Shaping a nanobody against a DUF4351 protein

The surface this nanobody covers is a patch of helices and adjoining loops on the DUF4351 domain-containing protein of Castellaniella caeni. It offers nonpolar side chains alongside exposed stretches of backbone.

Target sequence: MMIAEKPGSWAQHWRQEGQIEGRVEGQADLLLRQIQRCFGPISEEIEQRVRTAKTEQLEIWSLNILDAVTLAGVFQDAMGQ

Starting nanobody: QVQLVESGGGLVQAGGSLRLSCAVSGRDFSSYTMGWFRQAPGKEREFVAGIGSNLGRTYVADSAKGRFTISRDNAKNSVYLQMDSLKPEDTALYYCAALGAASLGELDIPGDYDYWGQGTQVTVSS

Folding the sequences together gives this model.
């Protein structure tokens, strides 16, 4: 008896990859909306910086924006190595 | 072009209060971060308080925390510094300054600010 590979397991893999990529894109989109709400129009430089950031960086900036007084305050943890 | 004009300075006894105003000309006032700085004779210009653009979060330097309050009124294009419990050490020329829209300038660094007023004198007597 030959058991065909389940189409659902391969589709589940693609679904999981799409969910991860969508989550990172969603994090960036939300942060950009928050920055615009808090600080006004977003430059192309800032938009690019946020859209190319890794999810760990986006998480840090998303916490920083809760207390940041200036746009610079959102990105201030760049002091690390 | 943005112009800033401070007012409200004067002579007050220690323990007293003053309210400084900064009238800001130009477009898009709500998008500027605003700061108050002060300079006593022979000293460097010192950050006192700042208020962010749009949402308007505030930060007050440790030397003034609990005594000074910064606020803004976007309808009047104005920024205010309420100074309570004044001390002789608060005697200085007080400047209003603005960071431009979308600037990455830091709140407490004078050199990062794009526009400056001419200052208003505050003198606190013993």
């Amino acid at each position: 008896m030959m058991i065909a590979e389940k189409p659902g397991s391969w589709a589940q893999h693609w679904r999981q990859e799409g969910q991860i990529e969508g989550r990172v894109e969603g994090q960036a989109d939300l942060l950009l909306r928050q920055i615009q709400r808090c600080f006004g129009p977003i430059s192309e430089e800032i938009e690019q910086r946020v859209r190319t950031a890794k999810t760990e960086q986006l998480e840090i900036w998303s916490l920083n924006i809760l207390d940041a007084v200036t746009l610079a305050g959102v990105f201030q943890d760049a002091m690390g190595q | 072009q943005v112009q800033l004009v401070e007012s409200g300075g004067g002579l007050v006894q220690a323990g007293g209060s003053l309210r400084l105003s900064c009238a800001v000309s130009g477009r898009d006032f709500s998008s500027y971060t605003m700061g108050w700085f002060r300079q006593a004779p022979g000293k460097e210009r010192e950050f006192v308080a700042g208020i962010g653009s749009n949402l308007g979060r505030t930060y007050v330097a440790d030397s003034a925390k609990g005594r000074f309050t910064i606020s803004r009124d976007n309808a009047k294009n104005s920024v205010y510094l309420q100074m309570d419990s004044l001390k002789p050490e608060d005697t200085a020329l007080y400047y209003c300054a603005a960071l431009g829209a979308a600037s990455l300038g830091e709140l407490d660094i004078p050199g990062d600010y794009d526009y400056w007023g001419q200052g208003t004198q505050v003198t606190v007597s013993s």

Numbering runs sequentially along each chain, without an antibody scheme. Initially, the nanobody's CDR2 loop hydrogen-bonds to the target backbone around C38 and I65, CDR3 lies against target I46, V69, T70, L71 and F75, and CDR1 touches target T70. All structures and effects here are predictions, untested by experiment.

Every substitution is in the binder. Each candidate is built on and compared with the reference, the best design so far, and its substitutions carry forward only if it becomes the new reference.

What does S30N do at a CDR1 position with no lasting target contact?

Result: It is predicted to be tolerated, with no clear gain, so the reference stays. Asparagine also makes no lasting contact, which probably explains the indifference.

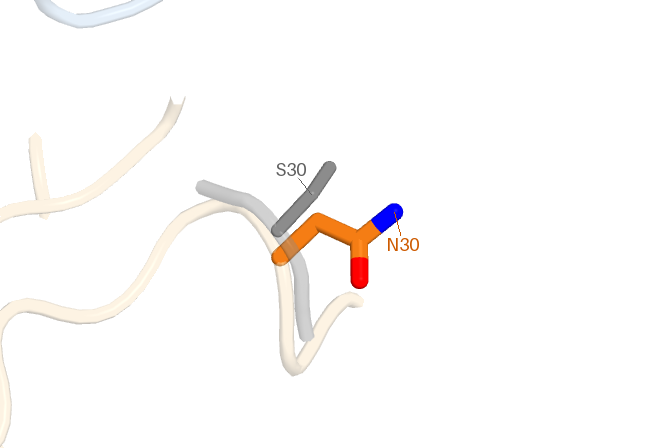
S30N, with the old side chain gray and the new one orange; target residues, blue in other close-ups, are too distant to appear. In every panel, a dashed line is a polar contact in that particular model; a bond that most other predictions lack is treated as absent in the text.

In CDR3, A102 only grazes target L71. What follows from A102M?

Result: Predicted affinity increases, and this candidate becomes the reference. Methionine reaches target F39, I42, S43 and L71, probably burying nonpolar surface that alanine leaves uncovered.

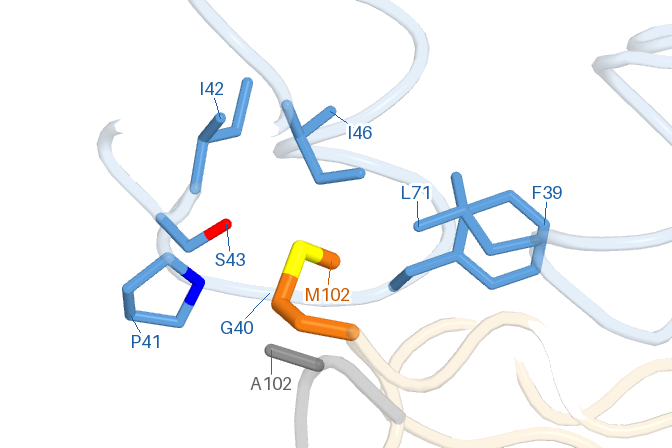
A102M beside target F39, I42, S43 and L71.

T33 in CDR1 rests against target T70. How does T33D fare?

Result: It is predicted to be severely damaging, and no reliable binding pose emerges. In this setting, a charge may be a costly replacement for threonine's packing.

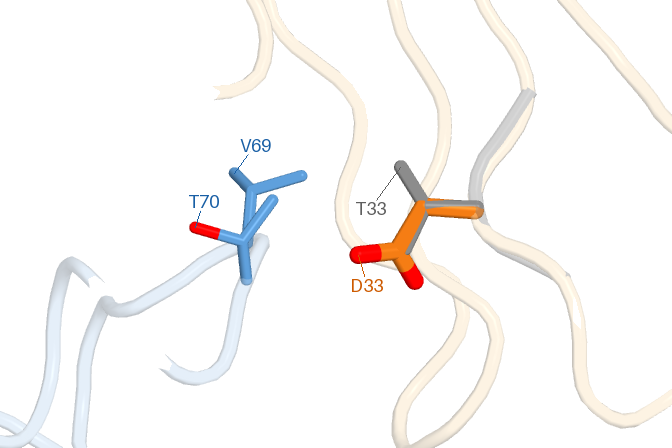
T33D overlaid on the reference pose near target V69 and T70.

R57 in CDR2 hydrogen-bonds to the backbone of target I65, L66 and A68, while binder M102 covers target F39, I42, S43 and L71. What about R57K with M102Y?

Result: The pair is predicted to bind more weakly. Lysine loses the bond to target A68, and tyrosine misses target F39 and L71. Either loss could be responsible.

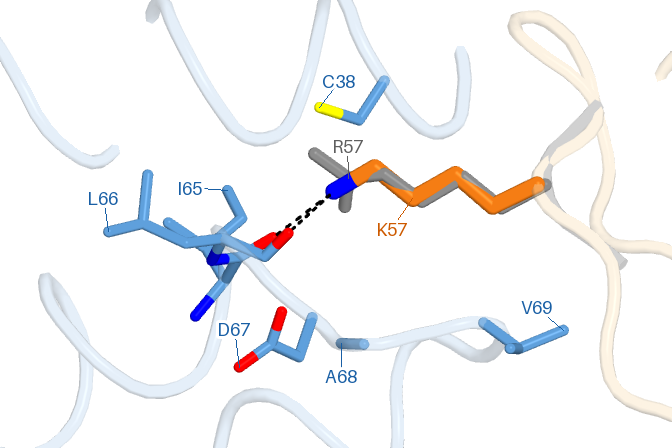
R57K beside target I65, L66 and A68.

S53 in CDR2 bonds to the backbone of target F39, and A101 in CDR3 brushes target F39 and L71. What do S53T and A101S do together?

Result: Predicted affinity decreases. S101 now bonds to target F39 and T53 to target C38, whose backbone bond with binder L55 passes to N54. This rearranged network may fit less well.

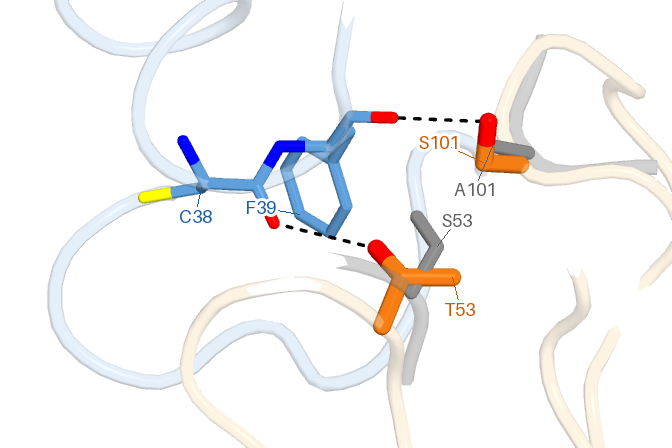
S53T and A101S with target C38 and F39.

Suppose S53T comes with G100Y and M102E, changing the partner of target F39, a CDR3 glycine with no stable contact, and the methionine against target I42 and L71. What happens?

Result: The combination is predicted to be damaging. E102 touches only target P41, Y100 finds no steady partner, T53 switches to target C38, and binder L55 loses its backbone bond. Lost packing and a shifted CDR2 are both plausible causes.

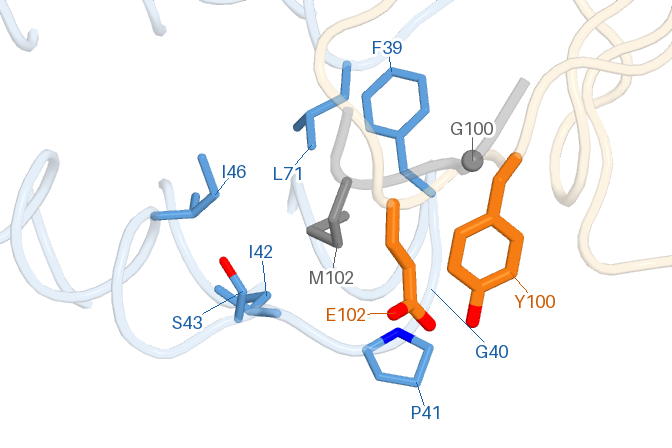
M102E and G100Y with target F39 through S43, I46 and L71.

And if S53T and M102E instead accompany T33D, at the contact with target T70?

Result: This candidate is predicted to bind more tightly and becomes the reference. D33 still touches target T70, T53 keeps the bond to target F39, and E102 hydrogen-bonds to both backbone and side chain of target S43. Each substitution has appeared in a losing candidate, so their value seems to depend on one another.

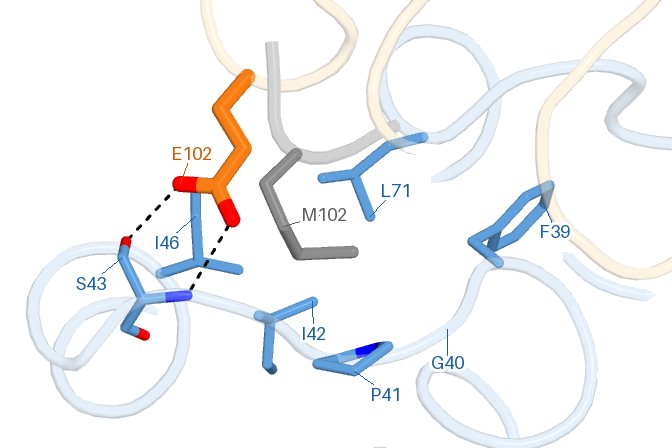
M102E near target P41, S43 and I46.

Binder D33, T53 and R57 now engage target T70, F39 and the I65 and A68 backbone, respectively. What is the effect of D33Q, T53L and R57M?

Result: Predicted affinity decreases sharply, leaving no credible pose. Leucine and methionine cannot donate side-chain hydrogen bonds, a likely cost, though no single substitution can be blamed.

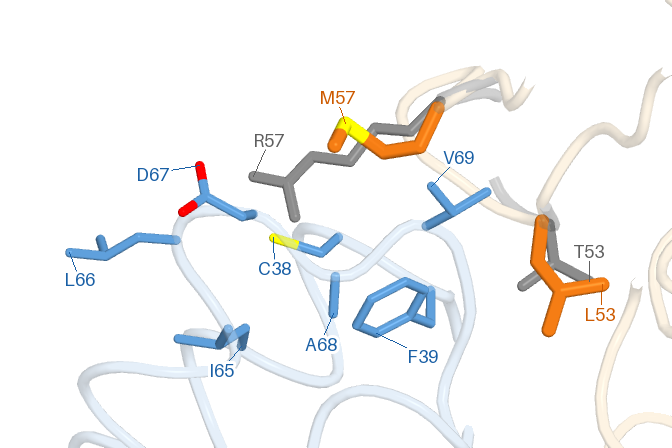
R57M and T53L overlaid on the reference pose near target F39, I65 and A68.

D33N keeps the shape of the residue against target T70 but removes its charge. Does that matter?

Result: The candidate is predicted to bind far more weakly. N33 still touches target T70, but binder E102 loses both bonds to target S43, and CDR2 contacts shift. Positions 33 and 102 may be coupled, although the local contacts do not show how.

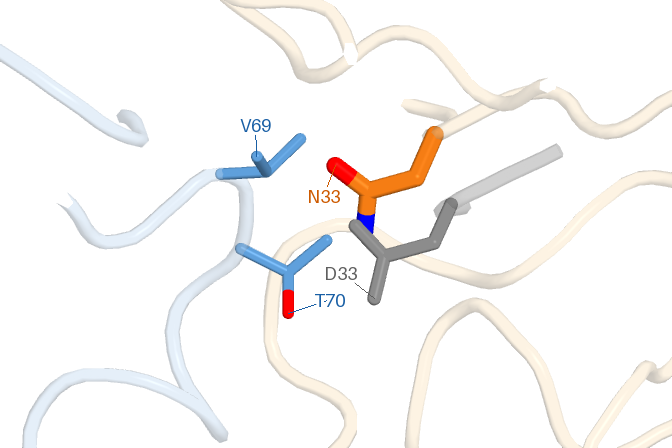
D33N beside target V69 and T70.

In CDR2, N54 bonds to the backbone of target R37 and lies along C38 to G40, while L55 pairs backbone to backbone with target C38. What comes of N54D with L55G?

Result: The pair is predicted to be highly damaging, and the binder cannot be placed with confidence. Aspartate lacks asparagine's hydrogen-bond donor, and glycine may loosen the loop.

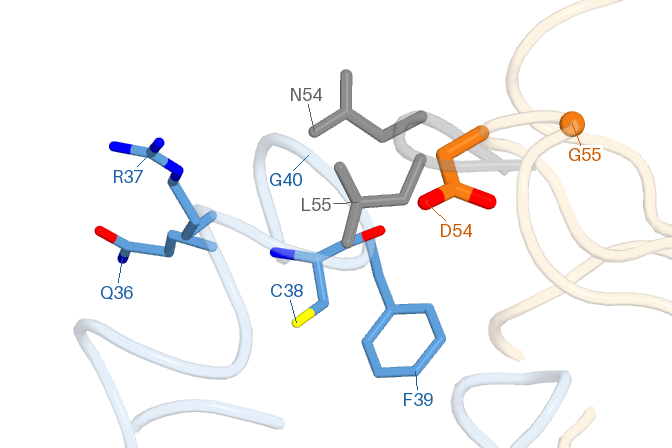
N54D and L55G with target Q36 through G40.

In CDR3, A101 skims target L71, E102 bonds to target S43, and L104 nestles against target L71, A72 and F75. How do A101T, E102P and L104G fare?

Result: Predicted affinity decreases steeply, with no dependable pose. Removing both a polar anchor and a hydrophobic one probably leaves the loop little to hold.

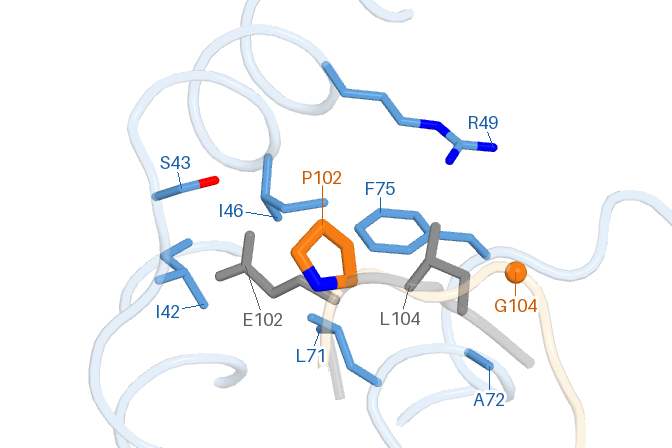
E102P and L104G overlaid on the reference pose near target S43, L71 and F75.

What if N54D, at the bond to target R37, comes with Y59L, where a CDR2 tyrosine leans on target V69?

Result: This candidate is predicted to bind much more weakly, and its placement is uncertain. Aspartate may be repelled by backbone carbonyls, but losing the aromatic ring could also contribute.

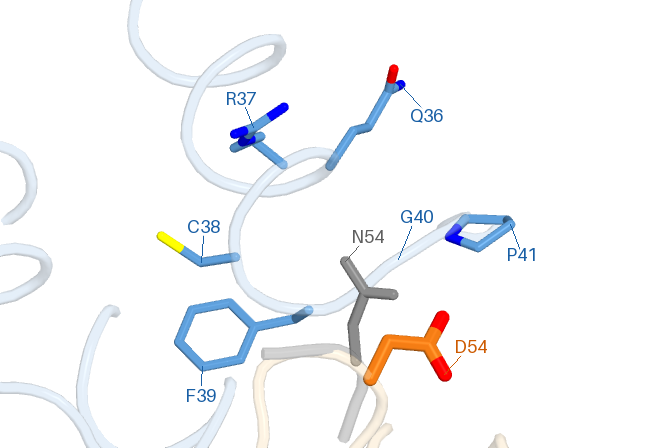
N54D overlaid on the reference pose near target Q36 through P41.

N54S and E102Y alter the residues bonded to target R37 and S43. Which way does the prediction go?

Result: Predicted affinity decreases greatly, and no convincing complex forms. Serine may be too short for one bond, and tyrosine poorly shaped for the others.

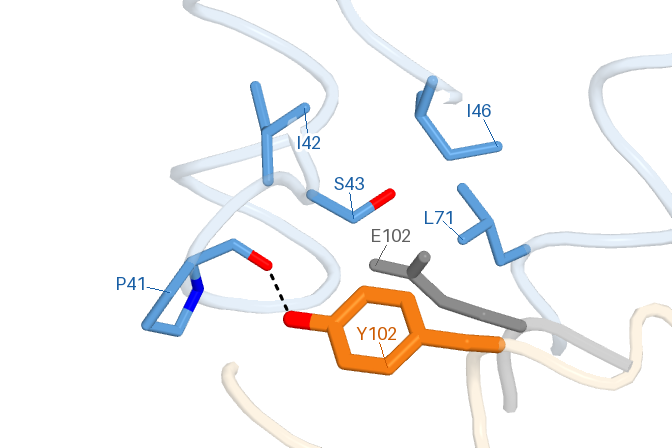
E102Y near target I42, S43 and I46.

Binder R57 bonds to target I65 and A68 and rests on V69. What does R57F do alone?

Result: It is predicted to be severely damaging, with no trustworthy pose. Phenylalanine offers bulk but no donors for backbone carbonyls, suggesting that packing is not enough here.

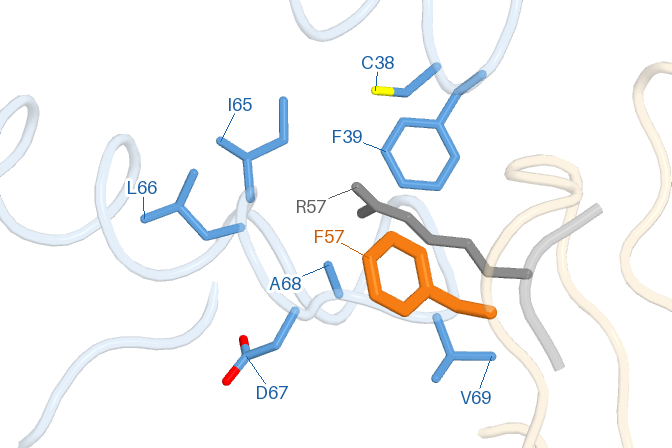
R57F near target I65, A68 and V69.

How about R57K at that same backbone site, with L104V at the contact with target L71, A72 and F75?

Result: The candidate is predicted to bind far more weakly and lacks a well-defined pose. Both residues keep their chemical class but shorten, so reach may matter.

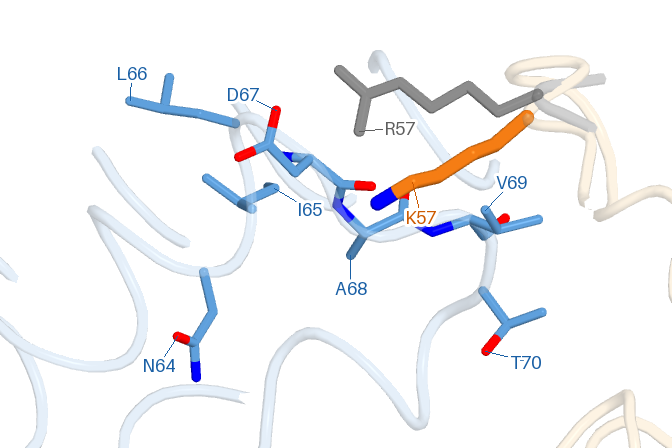
R57K overlaid on the reference pose near target N64 through T70.

Binder L55 contacts target C38, Y59 contacts target V69, and G105 in CDR3 just reaches target A72. What follows from L55I, Y59F and G105Y?

Result: Together they are predicted to be very damaging, and the binding mode is unresolved. A tyrosine in place of glycine could crowd the interface, but the three effects cannot be separated.

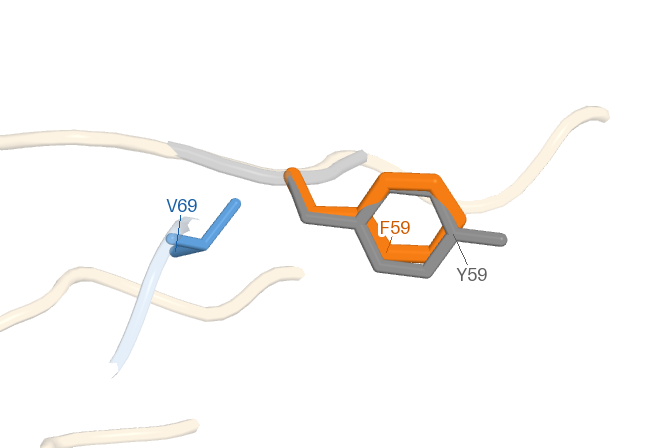
Y59F overlaid on the reference pose beside target V69.

What does R57K do by itself, facing the backbone of target I65 and A68?

Result: Predicted affinity decreases sharply, without a reliable pose. Positive charge seems insufficient, perhaps because arginine's broad guanidinium group bridges several carbonyls better. Lysine retains a pose in the earlier candidate with M102Y, so the size of the penalty may depend on context.

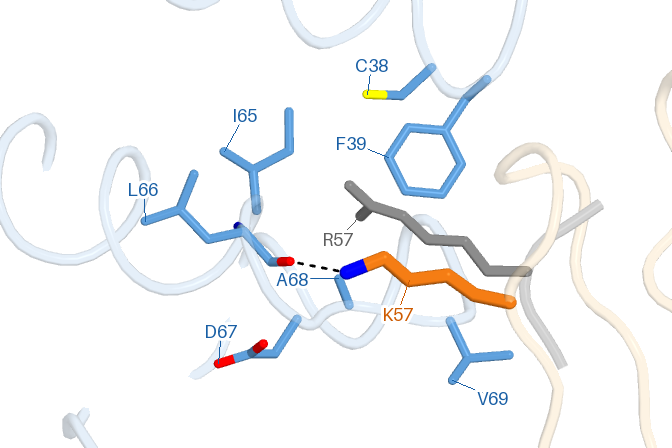
R57K near target I65 through V69.

In CDR3, G100 has no stable target contact and A101 lightly touches target L71. What happens with G100Y and A101S?

Result: The pair is predicted to be advantageous and gives the new reference. Neither residue gains a contact, though binder L55 now also touches target R37. The contacts do not clearly explain the gain; a less flexible CDR3 is one possibility.

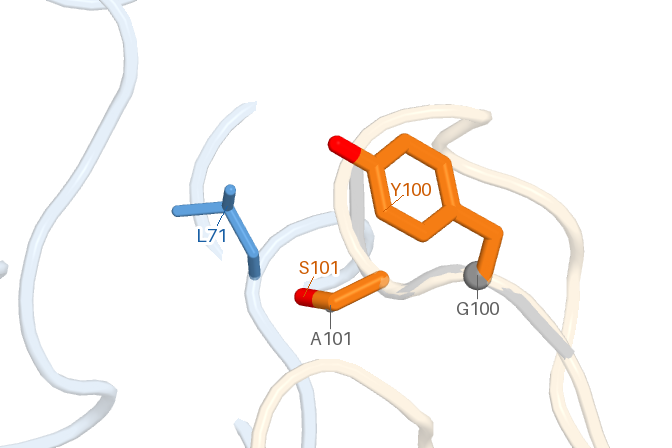
A101S and G100Y with target L71.

Binder L55 lies against target R37 and C38, and E102 bonds twice to target S43. How do L55M and E102N fare?

Result: The candidate is predicted to bind more weakly. M55 loses target R37, while N102 bonds to the backbone of target P41 and S43 but misses the S43 side chain. The added contacts apparently fail to make up for those lost.

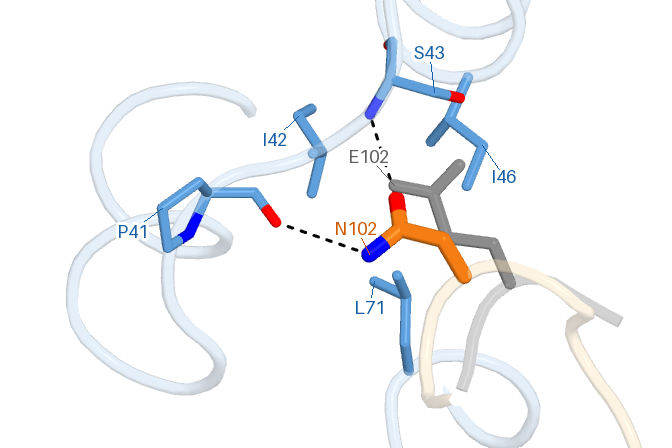
E102N near target P41, I42, S43 and I46.

The best design overall carries T33D, S53T, G100Y, A101S and A102E, and is predicted to bind far more tightly than the starting nanobody.

Final sequence: QVQLVESGGGLVQAGGSLRLSCAVSGRDFSSYDMGWFRQAPGKEREFVAGIGTNLGRTYVADSAKGRFTISRDNAKNSVYLQMDSLKPEDTALYYCAALYSESLGELDIPGDYDYWGQGTQVTVSS

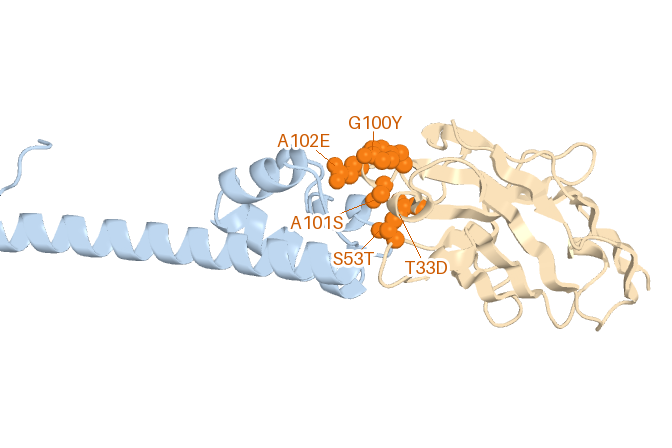
The final complex, with the target pale blue, the binder pale orange and side chains that differ from the start as orange spheres.

The predictions favor a binder that satisfies this target's exposed backbone. In CDR2, that means arginine at 57 for target I65 and A68, a small hydroxyl side chain at 53 for target F39, asparagine at 54 for target R37, and leucine at 55 with its backbone paired to target C38. Nonpolar contacts complete the interface: binder L104 against target L71, A72 and F75, and binder Y59 and L107 against target V69. Of these positions, only 57 is tested alone.

The models also favor glutamate at 102, bonded to target S43, when it comes with binder D33 and T53. With the original residues at 33 and 53, methionine serves well at 102. Binder Y100 and S101 help as a pair once D33, T53 and E102 are in place.

The predictions argue against replacing R57, even with lysine, against neutralizing D33 once its partners are present, and against combinations that change N54 or shrink L104. They also favor judging substitutions in context, since one that is damaging alone can belong to an advantageous set.